A minibinder against a Paenibacillus GNAT acetyltransferase

The starting design is a 69-residue minibinder that rests its strands and loops against an acetyltransferase (GNAT) domain-containing protein from Paenibacillus. All structures and binding effects here are computed, presumably sensible estimates rather than measurements.

Target, possibly one domain of the protein: MIKEIHLHDPELFEQVWNMQQQAYGIEALLIGFHEIPPLLETKDELMQVQEHFYGWYTDSNELAGVISYEREAPHLLQICRVMVRPDHFRKGIGRALMQYVLSMKDVHTFTICTGLKNTPAITLYEQLGFHYVRDDEVAPGVVLRTLSKTQPLTT

Starting binder: RYTPRILVFLVPRETGRIVLVRRARNLEEIRRIVRLAGRSRVPPGDYTLTIFAPSADRNRRVPVRVRRR

Predicted complex (target, then binder):
């Protein structure tokens, strides 16, 4: 079950914070560097973000995955975070969270960015209809890829 | 209102390894991030400030000096 979550709830905040450390810690090992935004963010910064969060819940009501997004313009939605608890990897949770956000109405363009070396994430996004936009070197040897997906507006 | 998300990377010119990443919503927040960097774990010195927004045409790189605060 996927439902909206609010980080002002202290127990939920701690679960999201812990999931963020675990999931992106594994991503950092996979891509070979740790200077990625979710691992350099503080708890206070996470508490203050203006993103909309949705959680994937197991049948036993455990939070196992989180997606967040921001609406950058009336019909432009940036997917900010996609994270899954490591003990729930390879169960299609990331794909389900992405599909949930991609089904939102009144969106013409979705954008997402990730490290160039994050091949599993890029593969998933391409399978979901995202296409390459550009690469940006943000530090020597550190490249972020921006992908986007466009669709007709639904009324 | 809908404000584009901006990521700010602070990269020491000497090492090239990112020491700070922050979200910002506008130029004032970017300036505050640089001004206050010397109060955190960011050493004083010369840096490249990379300003990245996925919706922009390209990122921007600005030389900055972090001062002890």
């Amino acid at each position: 079950m996927i439902k909206e979550i609010h980080l002002h709830d202290p127990e939920l905040f701690e679960q999201v914070w812990n999931m963020q450390q675990q999931a992106y810690g594994i991503e950092a090992l996979l891509i070979g560097f740790h200077e990625i935004p979710p691992l350099l963010e503080t708890k206070d910064e996470l508490m203050q973000v203006q993103e909309h969060f949705y959680g994937w819940y197991t049948d036993s009501n455990e939070l196992a995955g989180v997606i967040s997004y921001e609406r950058e313009a009336p019909h432009l939605l940036q997917i900010c975070r996609v994270m899954v608890r490591p003990d729930h990897f390879r169960k299609g949770i990331g794909r389900a969270l992405m599909q949930y956000v991609l089904s939102m109405k009144d969106v013409h363009t979705f954008t997402i960015c990730t490290g160039l070396k994050n091949t599993p994430a890029i593969t998933l996004y391409e399978q979901l209809g995202f296409h390459y936009v550009r690469d940006d070197e943000v530090a020597p040897g550190v490249v972020l890829r921006t992908l986007s997906k466009t669709q007709p507006l639904t009324t | 209102r809908y404000t584009p998300r901006i990521l700010v990377f602070l990269v020491p010119r000497e090492t090239g390894r990112i020491v700070l990443v922050r979200r910002a919503r506008n130029l004032e927040e970017i300036r505050r991030i640089v001004r206050l960097a010397g109060r955190s774990r960011v050493p004083p010195g010369d840096y490249t400030l990379t300003i990245f927004a996925p919706s922009a045409d390209r990122n921007r790189r600005v030389p900055v000096r972090v001062r002890r605060r």

The binder's Phe9, Val11, Thr50 and Phe52 cover a largely hydrophobic patch around target Val138, Ala139 and Leu144, while binder Thr50, Asn59 and Arg61 hydrogen-bond to the backbone of target Glu137 and Val138. Binder Val21 lies against target Pro37 and Leu40, and binder Arg22 forms a salt bridge with target Glu45. The binder's Tyr2 and Arg5 reach the region around target Glu70 to Gln78.

Each trial mutates the template, meaning the best design so far, and is compared with it. Residues belong to the binder unless marked as the target's.

Trial 1, G16D+I18F, is predicted to impair binding. In the template, Gly16 grazes target Ala139 and Pro140, and Ile18 rests against target Glu35 and Ala139. The mutant cannot be placed reliably, so a poor fit of the added charge or bulk is only a guess.

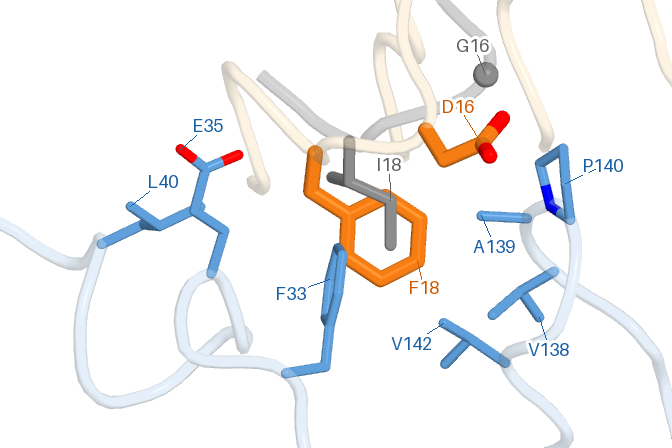
G16D+I18F near target Glu35, Ala139 and Pro140, with old side chains gray, new ones orange and target residues blue. The close-ups each come from a single predicted structure, whose polar contacts are dashed; some don't hold up in repeat predictions, and the text doesn't count them.

Trial 2, R22L+D57E, is predicted to impair binding. Leucine cannot reproduce the salt bridge from Arg22 to target Glu45, whereas Asp57 only brushes target Arg134. The missing charge seems the likelier cause, though no dependable complex emerges to check.

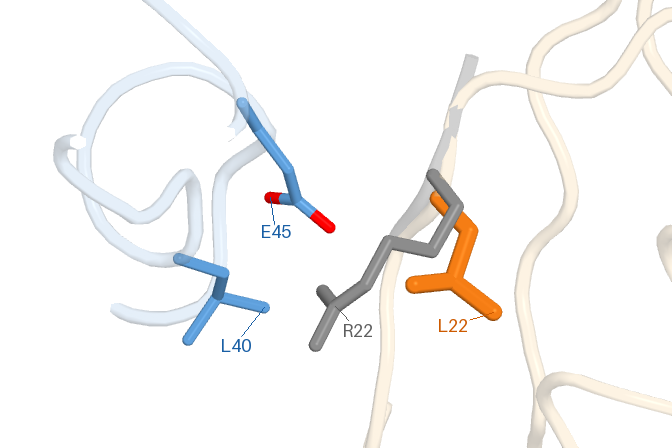
R22L beside target Leu40 and Glu45.

In trial 3, T3A+R61K is predicted to improve binding and becomes the template. Ala3 lightly touches target Arg71 and Glu72, and Lys61 keeps arginine's hydrogen bond to the backbone of target Glu137. These nearly unchanged contacts do not explain the gain.

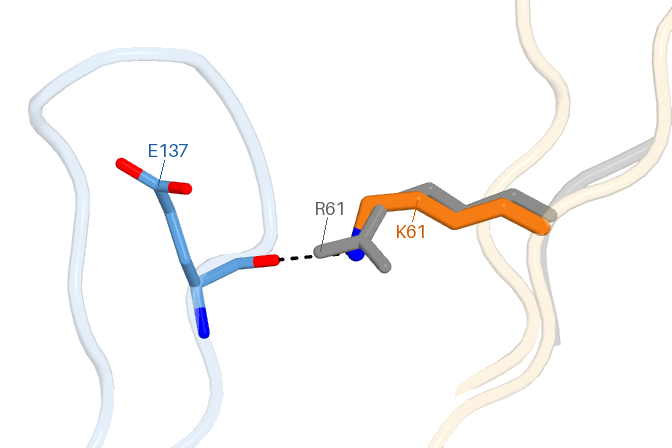
R61K beside target Glu137.

Trial 4 makes A3T+F52L+K61R, which is predicted to impair binding. It undoes the previous trial and shrinks Phe52, whose ring lies against target Cys113, Asp136, Val138 and Leu144. The mutant's placement is uncertain, and the leucine's effect cannot be separated from the reversions.

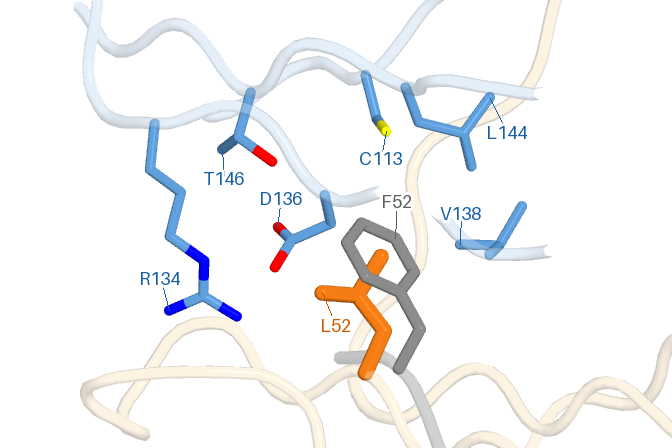
F52L among target Cys113, Asp136, Val138 and Leu144.

R5E+R22K, in trial 5, is predicted to impair binding. The template's Arg5 forms a salt bridge with target Glu51 and lies along target Gln78 and Cys80. Glutamate there may be repelled, while Lys22 at least keeps the charge that suits target Glu45. The new contacts remain unresolved.

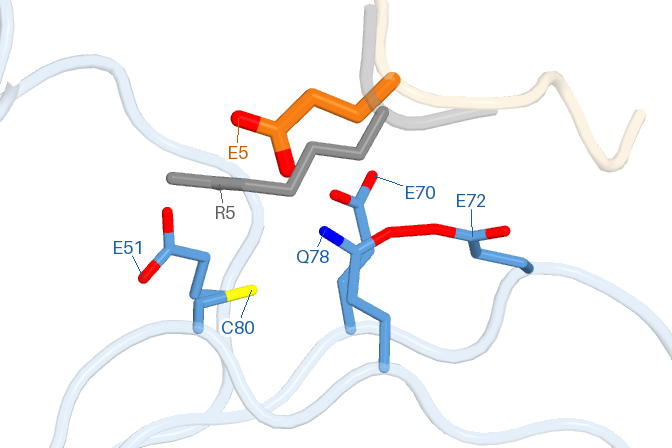
R5E near target Glu51, Glu70, Gln78 and Cys80.

Trial 6, A53T+D57G, is predicted to improve binding, and both mutations are kept. Backbone hydrogen bonding to target Arg134 moves from positions 53 and 56 to Gly57, leaving Thr53 without a lasting contact. Glycine's flexibility may allow a better backbone fit. Tyr2 gains packing against target Glu72, though Arg17 loses a salt bridge to target Glu35.

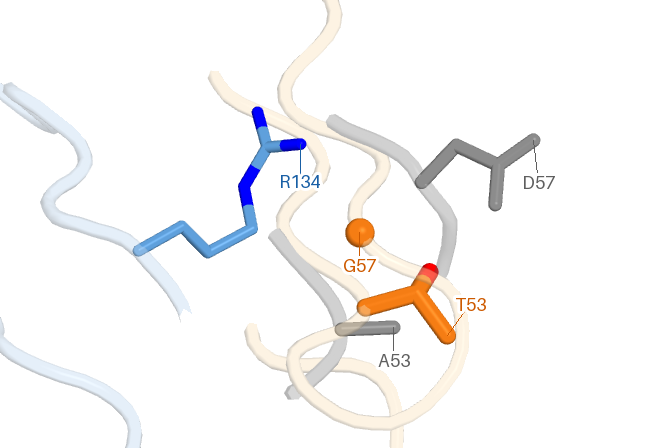
A53T+D57G beside target Arg134.

In trial 7, V21A+G38P is predicted to improve binding and is carried forward. Ala21 keeps valine's contact with target Pro37 but leaves target Leu40, whose backbone now accepts a hydrogen bond from Arg22. The Arg17 salt bridge also returns. A smaller side chain may let the strand settle closer, although Pro38, in the binder's helix and without steady target contact, could contribute indirectly.

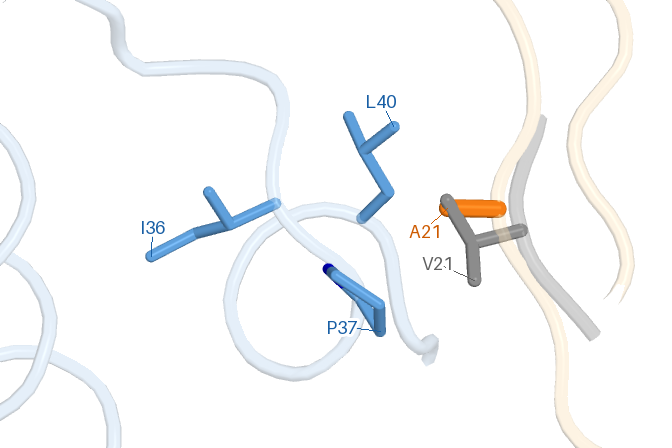
V21A against target Ile36, Pro37 and Leu40.

Trial 8, A21T+T50S, is predicted to impair binding greatly. Thr21 reaches target Leu40 as valine did, and Arg22 loses its bond to that backbone. Ser50 retains the hydrogen bond to target Val138 but not the packing. Renewed branching at position 21 is a plausible, unisolated cause.

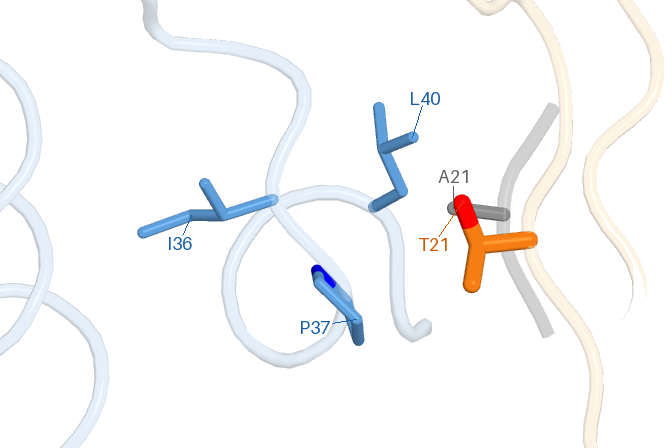
A21T against target Ile36, Pro37 and Leu40.

Trial 9 makes V11I+F52E+S55D, which is predicted to impair binding severely. No credible bound arrangement results. Glu52 would put charge against the hydrophobic target Val138 and Leu144, and Asp55 would face target Glu72, to which Ser55 hydrogen-bonds. Either seems more disruptive than enlarging Val11 beside target Ala139.

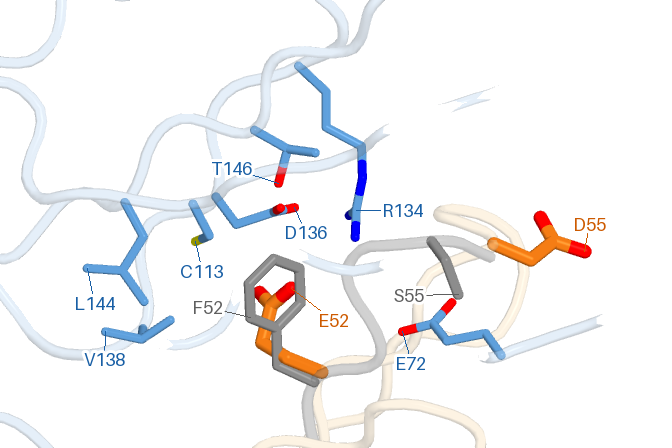
F52E+S55D near target Glu72, Asp136, Val138 and Leu144.

A21Q+T50V, in trial 10, is predicted to impair binding by a wide margin. Val50 still sits against target Val138 but lacks the hydroxyl that bonds to its backbone. Gln21 stays on target Pro37, yet Arg22 again loses its bond to target Leu40. Both missing hydrogen bonds may matter.

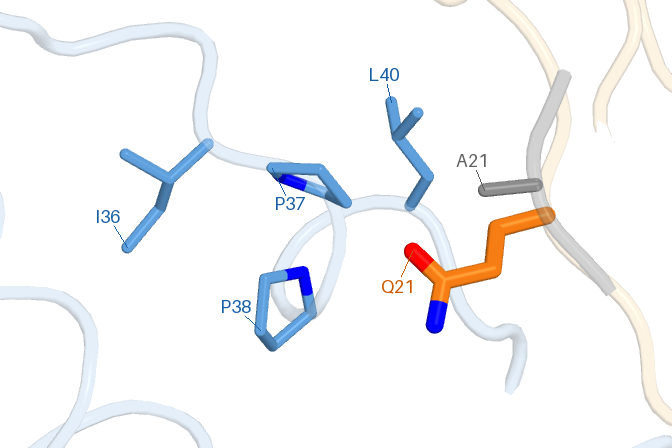
A21Q beside target Ile36, Pro37 and Leu40.

Trial 11, A3T+P38G, is predicted to impair binding sharply. Thr3 only skims target Glu70 to Glu72, and position 38 still has no stable contact. Arg22 shifts its packing from target Glu45 to target Leu40. The direct contacts explain little, though exchanging rigid proline for flexible glycine might alter the binder's shape.

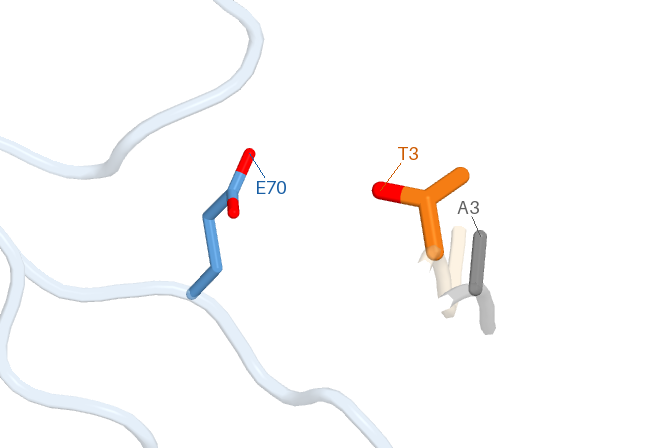
A3T beside target Glu70.

In trial 12, A3T+P4R is predicted to impair binding. Thr3 gains packing against target Glu70 and a backbone hydrogen bond with target Arg71, while Arg4, like proline, scarcely reaches target Glu72. The loss of Arg17's salt bridge to target Glu35, or a looser loop, may outweigh these additions.

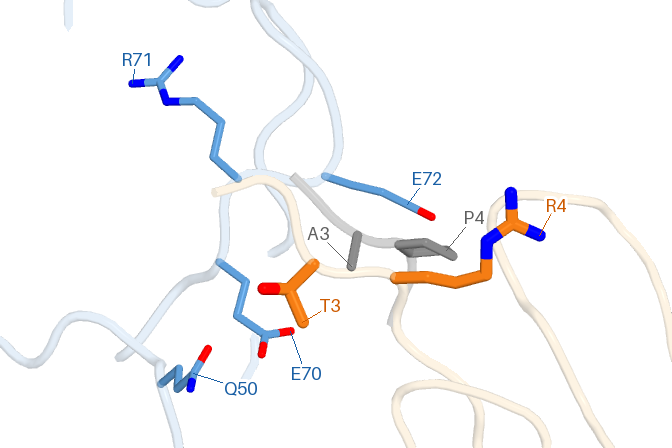
A3T+P4R near target Glu70, Arg71 and Glu72.

Trial 13 makes S55D+N59E, which is predicted to impair binding greatly. In the template, Ser55 hydrogen-bonds to target Glu72, and Asn59 contacts target Asp136 and the backbone of target Glu137. Both mutations would set acid beside acid, suggesting repulsion, though the mutant's position is too uncertain to show it.

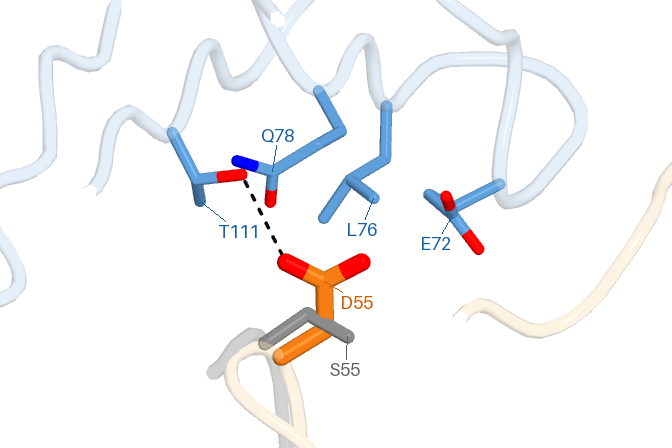
S55D near target Glu72, Leu76 and Gln78.

F52L+N59L, in trial 14, is predicted to improve binding and enters the template. Leu52 keeps contact with target Asp136 and Leu144 but gives up target Cys113 and Val138. Leu59 stays against target Asp136 without asparagine's hydrogen bond. These losses do not explain the gain, but suggest that neither the aromatic ring nor that bond is essential.

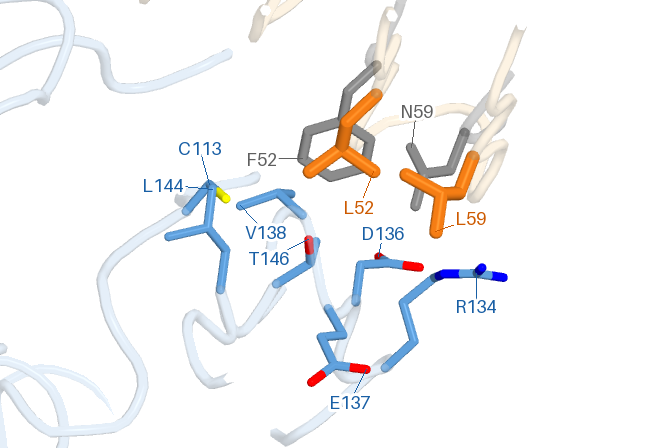
F52L+N59L near target Asp136, Glu137, Val138 and Leu144.

Trial 15 makes R23V+T50S+R69Q, which is predicted to improve binding and is adopted. Arg23 pairs with target Glu41 but also lies near the positive target Arg81. Val23, just brushing target Pro37, may relieve that repulsion. Ser50 keeps both its hydrogen bond and its packing at target Val138, which Leu52 also regains, and Gln69 makes no lasting contact. Serine's acceptance here points toward A21T as the problem in trial 8.

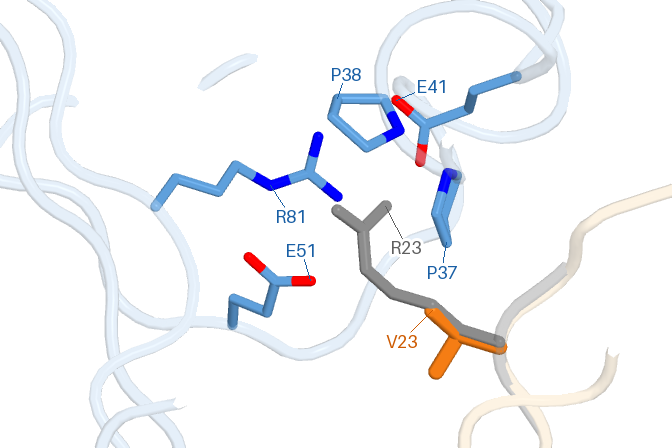
R23V near target Pro37, Glu41 and Arg81.

Trial 16, R22I+P54M, is predicted to impair binding severely. Ile22 loses both the salt bridge to target Glu45 and the hydrogen bond to target Leu40. Met54 meets target Cys113 as proline does, but Leu52 comes away from target Val138 and Leu144. Either disturbance could be responsible.

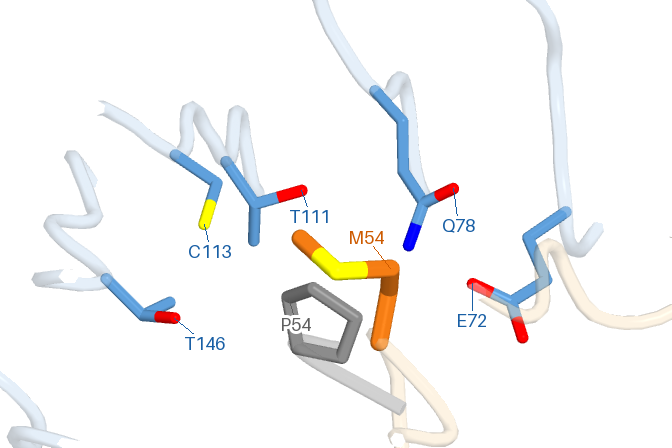
P54M near target Gln78, Thr111 and Cys113.

In trial 17, G16Y+R22Q is predicted to impair binding. Tyr16 gains packing against target Pro140. Gln22 hydrogen-bonds to target Glu45 but loses the salt bridge and the bond to target Leu40, so a neutral polar group seems an incomplete substitute for arginine.

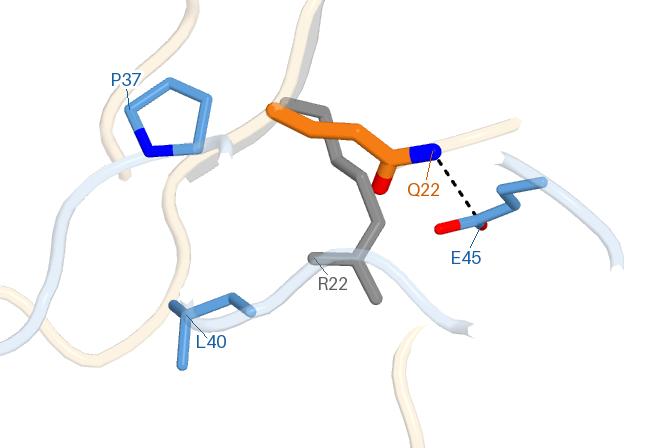
R22Q beside target Pro37, Leu40 and Glu45.

The best design is the template from trial 15, predicted to bind far better than the start. It carries T3A+V21A+R23V+G38P+T50S+F52L+A53T+D57G+N59L+R61K+R69Q.

Final binder: RYAPRILVFLVPRETGRIVLARVARNLEEIRRIVRLAPRSRVPPGDYTLSILTPSAGRLRKVPVRVRRQ

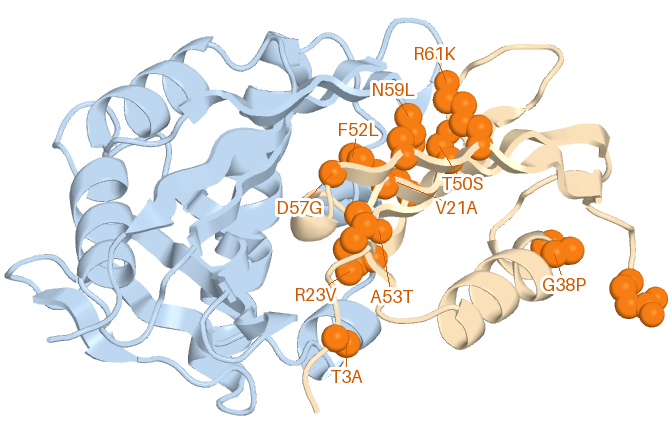
The final complex, with the target pale blue, the binder pale orange and side chains that differ from the start as orange spheres.

Because every trial combines mutations, preferences at single positions are inferences. The predictions favor hydrophobic cover over target Val138, Ala139 and Leu144, supplied by Phe9, Val11, Ile18 and leucine or phenylalanine at 52. Along the target strand from Arg134 to Val138, they favor a hydroxyl at binder position 50, glycine at 57 and a hydrogen-bond donor such as lysine at 61, with leucine accepted at 59. Near target Pro37, Leu40 and Glu45, they favor a small alanine at 21, arginine at 22 and an uncharged residue at 23. Tyr2, Arg5 and Ser55 hold the acidic region around target Glu72, and Ala3 and Pro38 appear preferred despite little or no contact.

The predictions argue against replacing Arg22, enlarging Ala21, removing the prolines at 4, 38 and 54, or placing acidic side chains at 5, 52, 55 and 59, where the target already presents its own.